User: The target is a thiamine-binding protein domain-containing protein from Planctomycetota.

Target sequence: MRVQAEVSLYPLRTGKLSGPVKEFCDVLRSHGLSVETRSMSTLVTGESDKLFDAVKEGFDVAAQRTEIVIDCRISNACPEAAGQKLTENERVD

Starting antibody Fv, numbered sequentially along each chain: VH: EVHLVESGGGLVQPGRSLRLSCAASGFINEYLPMHWVRQAPGKGLEWVSDIIGKGVPRGYADSVKGRFTVSRDNAKNSLYLQMNSLRGEDTAIYYCAKNDLSEPTNGNDPLAVWGQGTTVTVSS VL: DIQMTQSPILLSASVGDRVTITCRASQSIDNALNWYQQRTNGSPRLLIYAASTLQSGVPSRFSGSGSGTDFTLTINSLQPDDEADYYCQQGVVGTPYTFGAGTRLEIK

The two are predicted to dock like this:
């Protein structure tokens, strides 16, 4: 089923947050998920099995490099999860 | 405990292609990245590329971008480097390297394990 | 890219001496600095990671210090087997890793 998630990765032992976050997002994209970085979180959409697999891999990759926390909220109640790319013509924006 | 063996080096003409392999054996943490590092004759070490997770290329040195492609086969515990459009300045020993430390290194990626290297010579 | 400036390029010393090699980063890398030894015809070997943590199996006469931009590798009581090239490397996750140009240590 299609889901939407808001995911935040918090590396605990480094002041350089962008590297681990970028790697995490690249892992998510490699599973075919749509990933949009926001100032405080990352918006992720796609199939639920791919999302859970990708978050697991992303956690394992990041956890090997530093201590982390992941904050994740997942829902199947989103406009894009209803099988409608509401703005399919706008998605090119 | 982790062992890395590179292969596929040789003598090639400029403009040609070569594919390097690195076989990993022993106790392998598949979530730690694997790296290619090269060393031109009489020169220092240059990081070339690496891969994270189950096959996500992390990046390439500017000197090889667009010509080299890193890939990984986790079932074979192998890392590959496809080198296209080879140039004389690509002549080097190519090492495979990997972190295998048991604890996180807090945003640092040390190269704890190295192979013996495979030599690539690009000459006309 | 983060540039790593290593000095000296060439170092000549006697058995028993204390020697230091320095490495400077073009921007702060916290403690994401690693040191390698490479003997003639050998592969690089990790000596120290995270600026000051000694790798397993490395003699305690090797030590590292520093954070931010300035780092030092120290070898106390130099031994004949310490003749090698030495490299620093910044390993900041998410960056293109870079090495210093190297220091050749010669034993008189």
């Amino acid at each position: 089923m299609r889901v939407q998630a808001e995911v935040s990765l918090y590396p605990l032992r480094t002041g350089k947050l962008s590297g681990p976050v970028k790697e995490f997002c690249d892992v998510l994209r490699s599973h075919g998920l749509s990933v949009e970085t926001r100032s405080m979180s990352t918006l992720v959409t796609g199939e639920s099995d791919k999302l859970f697999d990708a978050v697991k891999e992303g956690f394992d990759v990041a956890a090997q490099r530093t201590e982390i926390v992941i904050d994740c909220r997942i829902s199947n109640a989103c406009p894009e999860a209803a099988g409608q790319k509401l703005t399919e013509n706008e998605r090119v924006d | 405990e982790v062992h890395l063996v590179e292969s596929g080096g040789g003598l090639v003409q400029p403009g040609r292609s070569l594919r390097l392999s690195c076989a990993a054996s022993g106790f392998i943490n598949e979530y730690l990245p694997m790296h290619w590092v090269r060393q031109a004759p009489g020169k220092g070490l240059e990081w070339v590329s690496d891969i994270i997770g189950k096959g996500v290329p992390r990046g390439y040195a500017d000197s090889v971008k667009g010509r080299f492609t890193v890939s990984r086969d986790n079932a074979k515990n192998s890392l590959y480097l496809q080198m296209n459009s080879l140039r004389g300045e690509d002549t080097a020993i190519y090492y495979c390297a990997k972190n295998d430390l048991s604890e996180p290194t807090n945003g640092n990626d040390p190269l704890a394990v190295w192979g013996q290297g495979t030599t690539v010579t690009v000459s006309s | 890219d983060i540039q790593m400036t290593q000095s000296p390029i060439l170092l000549s010393a006697s058995v028993g001496d204390r020697v230091t090699i320095t490495c400077r980063a073009s921007q702060s890398i916290d403690n994401a600095l690693n040191w390698y030894q490479q003997r003639t015809n050998g592969s690089p070997r990790l000596l120290i990671y995270a600026a000051s943590t000694l790798q397993s199996g490395v003699p305690s006469r090797f030590s590292g210090s520093g954070s931010g931009t300035d780092f030092t590798l120290t070898i106390n009581s130099l031994q004949p087997d310490d003749e090698a090239d030495y490299y620093c490397q910044q390993g900041v996750v998410g960056t293109p890793y870079t090495f210093g140009a190297g220091t050749r240590l010669e034993i008189k």

Advisor: All structures and effects described here come from a model's predictions of the complex, not from measurements.

User: Heavy-chain I28 has no steady contact, and light-chain V92 rests against target K16. How does heavy-chain I28T with light-chain V92E rank against the starting sequence?

Advisor: About level in predicted binding, so the start remains the parent sequence. T28 makes no steady contact either, and E92 lies against K16 without forming a salt bridge.

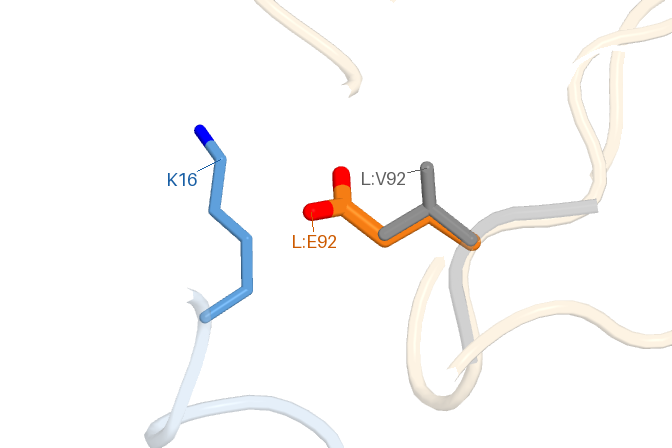
Light-chain V92E beside target K16, with the old side chain gray, the new one orange and target residues blue. These views use one predicted model apiece and draw its polar contacts as dashes; the text counts only contacts that most of the models share.

User: Heavy-chain L32 contacts target Q64, while heavy-chain N106 touches target R13 and pairs backbones with R65. Does L32G/N106W hurt or help?

Advisor: Neither, by prediction, and the parent sequence stays. G32 hardly reaches Q64, while W106 covers target P11, P20 and T66 and hydrogen-bonds to the L17 backbone. Gains and losses may cancel.

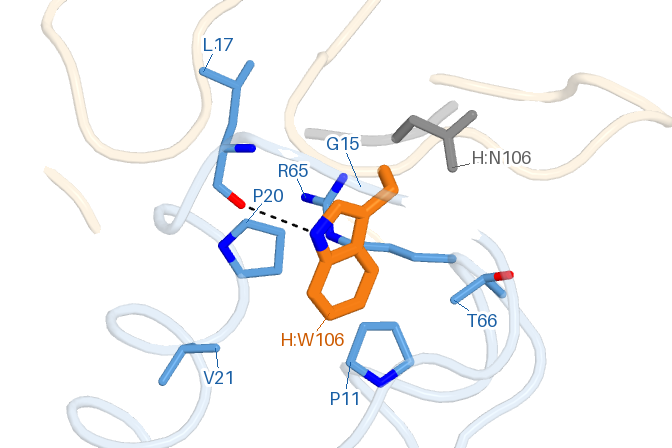
Heavy-chain N106W near target P11, L17, P20 and T66, with the parent overlaid on the new pose.

User: Heavy-chain G55 has no steady contact, and heavy-chain G107 pairs backbones with target R65. Does G55N/G107H hurt binding?

Advisor: No, it is predicted to help, and this variant becomes the parent sequence. N55 grazes target E57, and H107 settles against target K16. That added surface may explain the gain, though either mutation could contribute.

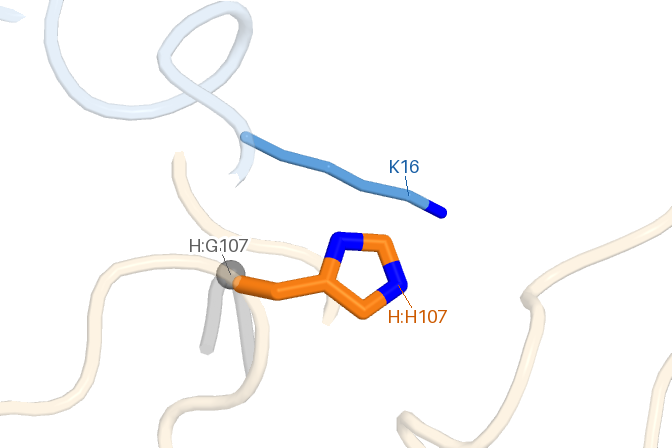
Heavy-chain G107H beside target K16, with the parent overlaid on the new pose.

User: Heavy-chain P33 skims target E23 and R65, and heavy-chain H107 leans on target K16. Does P33E/H107E gain or lose affinity?

Advisor: It loses predicted affinity and is dropped. E107 keeps the K16 contact and hydrogen-bonds to target T14. E33 forms a salt bridge with R65 but sits near the like-charged E23, and heavy-chain L32 loses its packing. Repulsion and that loss may outweigh the new bonds.

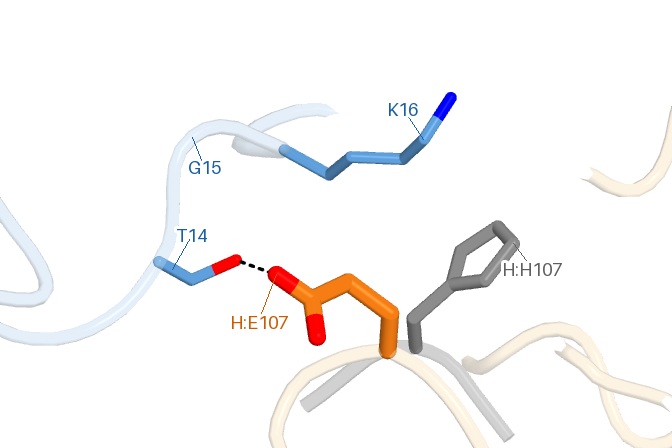
Heavy-chain H107E beside target T14, G15 and K16.

User: Light-chain V93 contacts target G19, E23 and R65, and light-chain G94 brushes G19, K22 and E23. Where does V93L/G94I rank?

Advisor: Below the parent sequence in modelled binding. L93 keeps G19 and R65 but loses E23, while I94 meets target S18 and K22. Together they may be too bulky for a loop so close to the target helix.

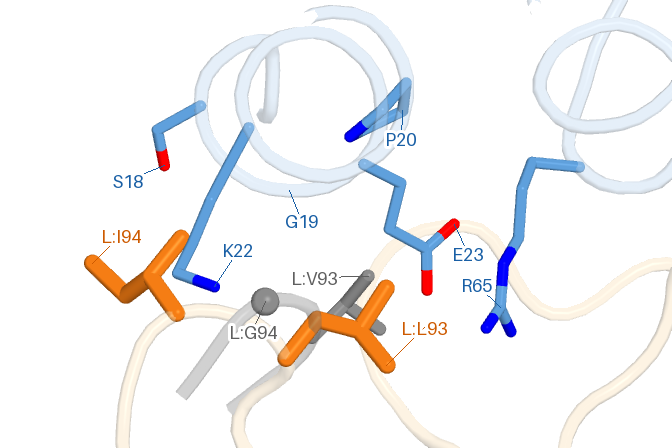
Light-chain V93L/G94I near target S18, G19, K22, E23 and R65.

User: Heavy-chain R58 lies against target D26, and heavy-chain D109 forms a salt bridge with target R65. Is R58W/D109Q helpful or harmful?

Advisor: Very harmful, by prediction, leaving no reliable bound structure. Both mutations remove a charge that complements the nearby target surface, so either could be responsible.

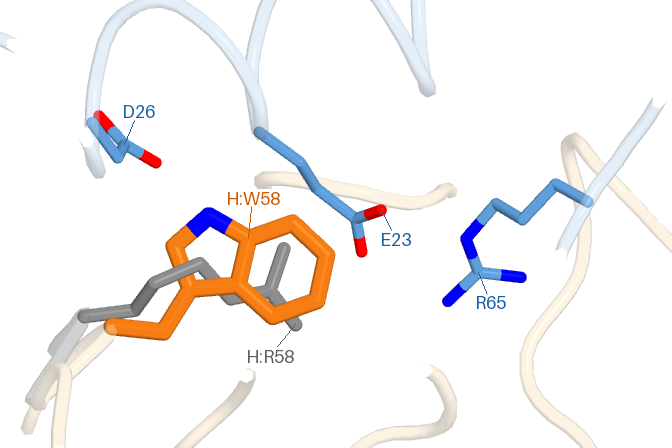
Heavy-chain R58W, placed on the parent's pose, near target E23, D26 and R65.

User: Heavy-chain P104 only grazes target R65, the salt-bridge partner of heavy-chain D109. Does P104Y/D109Y hurt?

Advisor: Yes, predicted binding falls sharply. Y104 still only grazes R65, and Y109 packs against it without the salt bridge. Neighboring heavy-chain T105 and N106 lose hydrogen bonds too, suggesting that aromatic contact cannot replace the charge pair, although losing proline may also unsettle the loop.

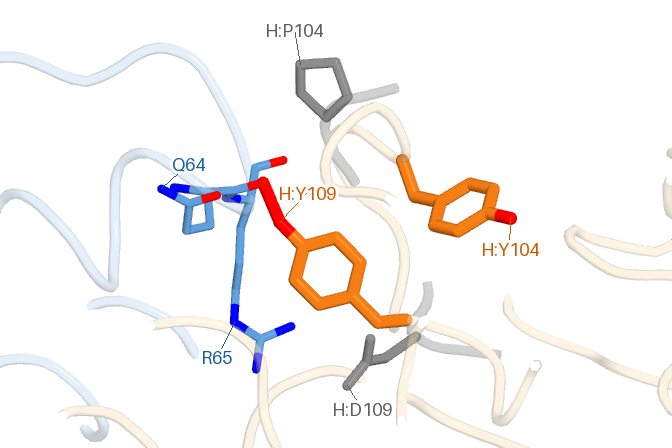
Heavy-chain P104Y/D109Y near target Q64 and R65, with the parent overlaid on the new pose.

User: Heavy-chain N29 touches and hydrogen-bonds to target Q64, and light-chain G94 brushes target G19, K22 and E23. What happens to affinity with heavy-chain N29F and light-chain G94A?

Advisor: Predicted affinity rises, making this the new parent sequence. F29 has no steady contact, so the contacts do not explain its role. A94 nestles against G19 and K22, where a methyl group plausibly fits better than isoleucine. Elsewhere, heavy-chain T105 gains a backbone bond to target R65, while heavy-chain Y31 loses contacts, including its hydrogen bond to target D60.

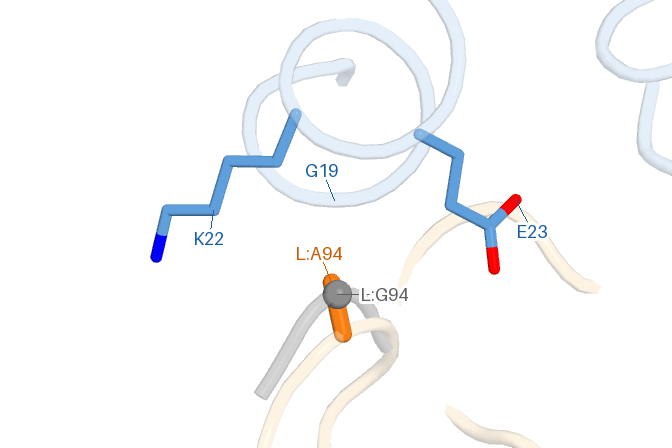
Light-chain G94A beside target G19, K22 and E23.

User: Heavy-chain K54 contacts target E57, with a backbone hydrogen bond, and heavy-chain D109 still pairs with target R65. How does K54Y/D109K rank?

Advisor: Far below the parent sequence, with no dependable complex predicted. K109 would put a positive charge beside R65, and Y54 removes one near the acidic E57. Both are plausible penalties.

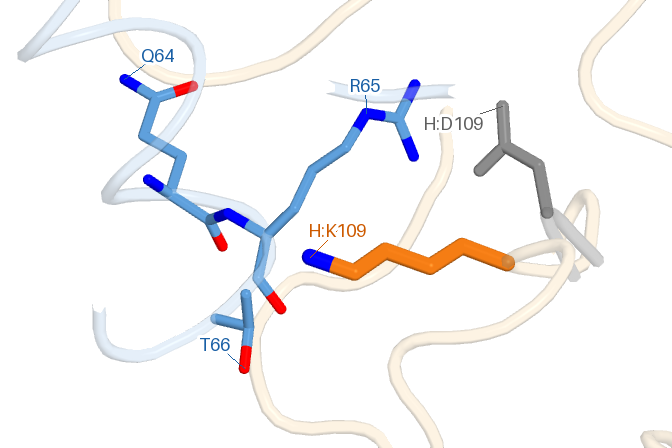
Heavy-chain D109K, placed on the parent's pose, near target Q64, R65 and T66.

User: Heavy-chain P33 lightly touches target Q64 and R65, and heavy-chain K54 sits against target E57. Does P33S/K54S help or hurt?

Advisor: It hurts predicted binding greatly, and the antibody docks differently. S33 hydrogen-bonds to target D26, and S54 to E23 and R65. These bonds belong to a different arrangement, perhaps adopted because proline's rigidity or lysine's reach is gone.

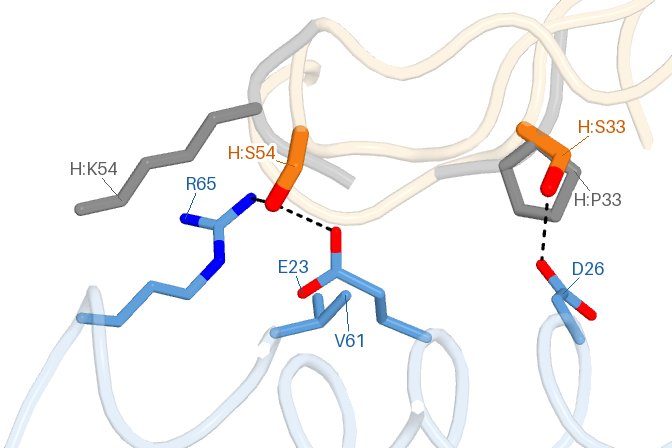
Heavy-chain P33S/K54S near target E23, D26, V61 and R65, with the parent overlaid on the new pose.

User: Heavy-chain Y31 rests on target D60, and light-chain D30 forms a salt bridge with target K16. Does heavy-chain Y31W with light-chain D30N weaken binding?

Advisor: Yes, severely in the model, which finds no convincing placement. The larger ring may not fit, and neutral asparagine cannot keep the salt bridge. Their effects cannot be separated.

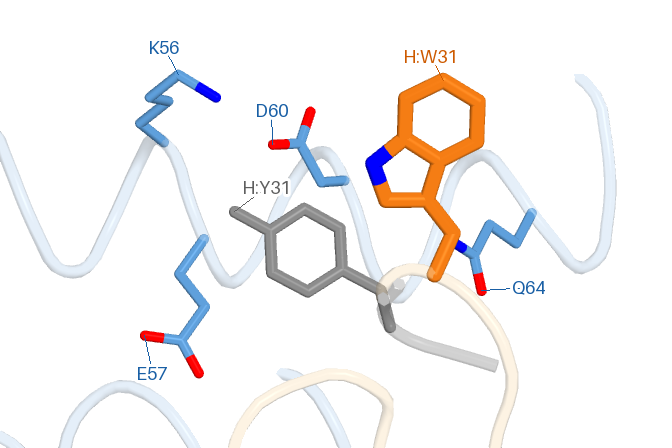
Heavy-chain Y31W, placed on the parent's pose, near target K56, E57, D60 and Q64.

User: Heavy-chain R58 now contacts target E23, and light-chain A32 has no steady partner. Is affinity gained or lost with heavy-chain R58L and light-chain A32Y?

Advisor: Much of the predicted affinity is lost, and the docking is uncertain. Like tryptophan earlier, leucine offers no positive charge to this acidic patch, though the bulk of Y32 could also matter.

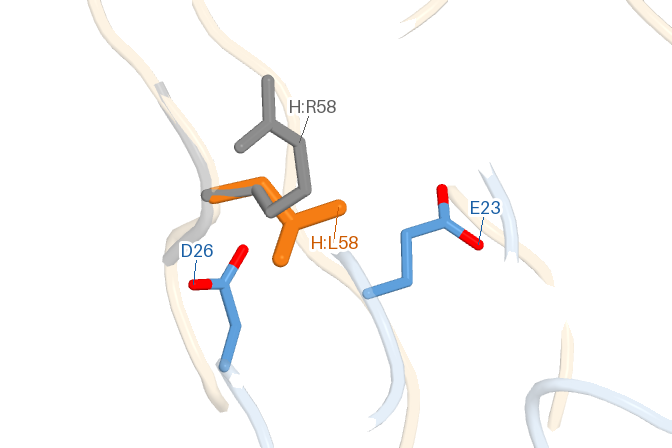
Heavy-chain R58L, placed on the parent's pose, near target E23 and D26.

User: Heavy-chain H107 contacts target K16, and light-chain A94 contacts target G19 and K22. Where does heavy-chain H107G with light-chain A94G rank?

Advisor: Below the parent sequence in predicted binding. The glycines only skim the target, G107 at R65 and G94 at G19 and E23, and heavy-chain T105 and N106 lose hydrogen bonds. Since this undoes one mutation from each accepted pair, at least one of H107 and A94 appears to contribute.

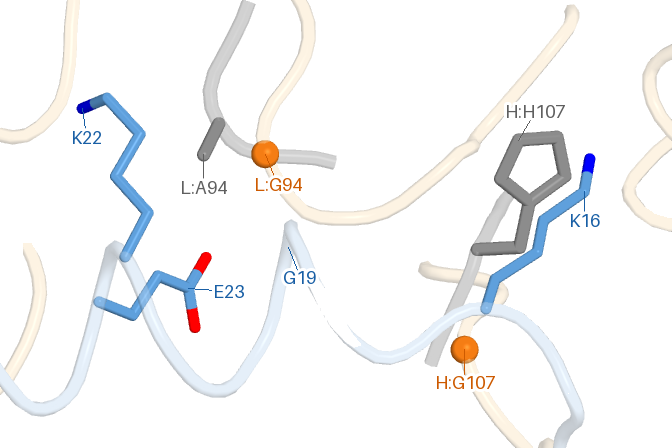
Heavy-chain H107G and light-chain A94G near target K16, G19, K22 and E23.

User: Heavy-chain Y31 lies on target D60, and heavy-chain G53 just reaches target E57 and V61. Is Y31F/G53D a help or a hindrance?

Advisor: A large predicted hindrance, with no trustworthy structure of the complex. D53 would bring bulk and negative charge near E57, and F31 removes a hydroxyl near D60. Either might be costly.

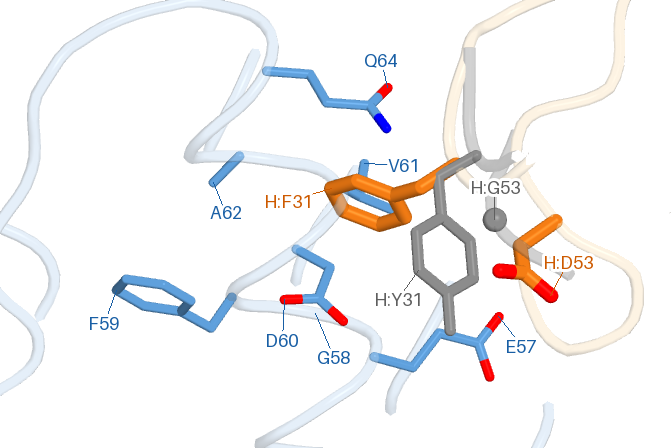
Heavy-chain Y31F/G53D, placed on the parent's pose, near target E57, D60, V61 and Q64.

User: Does heavy-chain Y31F/D109G hurt, given those residues' respective contacts with target D60 and R65?

Advisor: Yes, predicted binding drops steeply, with no well-defined docking. Glycine gives up the salt bridge, a likely cause, but Y31F appears in the previous variant too and may share the blame.

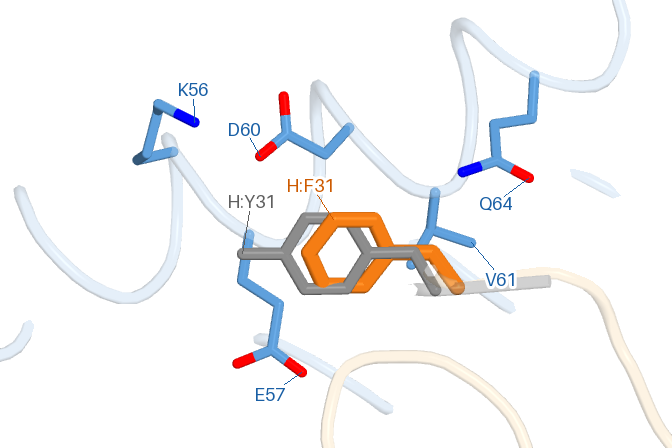
Heavy-chain Y31F near target K56, E57, D60, V61 and Q64.

User: Heavy-chain L32 makes a backbone hydrogen bond to target Q64, and heavy-chain P33 skims Q64 and R65. Does L32F/P33Y gain or lose affinity?

Advisor: It loses a great deal of predicted affinity and has no reliable placement. Adjacent aromatic rings may crowd the target helix, or removing proline may reshape the loop.

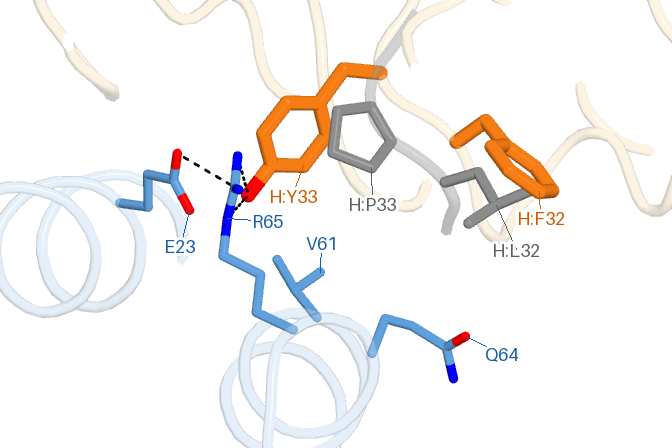
Heavy-chain L32F/P33Y near target E23, V61, Q64 and R65.

User: Which design is best overall?

Advisor: The one carrying heavy-chain N29F/G55N/G107H and light-chain G94A. Its predicted binding is far better than the start's, with moderate confidence in the interface.

Final sequence: VH: EVHLVESGGGLVQPGRSLRLSCAASGFIFEYLPMHWVRQAPGKGLEWVSDIIGKNVPRGYADSVKGRFTVSRDNAKNSLYLQMNSLRGEDTAIYYCAKNDLSEPTNHNDPLAVWGQGTTVTVSS VL: DIQMTQSPILLSASVGDRVTITCRASQSIDNALNWYQQRTNGSPRLLIYAASTLQSGVPSRFSGSGSGTDFTLTINSLQPDDEADYYCQQGVVATPYTFGAGTRLEIK

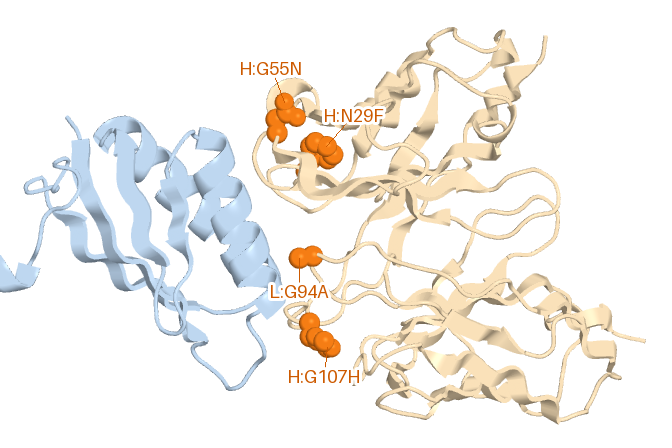
The final complex, with the target pale blue, the antibody pale orange and side chains that differ from the start as orange spheres.

User: What does this target want from a binder?

Advisor: The predictions favor complementary charges with compact packing. Target R65 is central, taking a salt bridge from heavy-chain D109 and hydrogen bonds from heavy-chain T105. Target K16 meets an acid at light-chain D30, a ring at heavy-chain H107 and a hydrogen bond from heavy-chain N106. Target E23 and E57 appear to suit the basic heavy-chain R58 and K54.

Aliphatic heavy-chain I52 and V56 cover target V27, while heavy-chain Y31 and L32 meet target D60 and Q64. Near target G19, the small light-chain V93 and A94 are favored over a bulkier pair.

Every variant replacing heavy-chain Y31, P33, K54, R58 or D109 fares worse, though always alongside another mutation. The predictions argue for keeping those residues, and against placing like charges together or crowding the target's helices.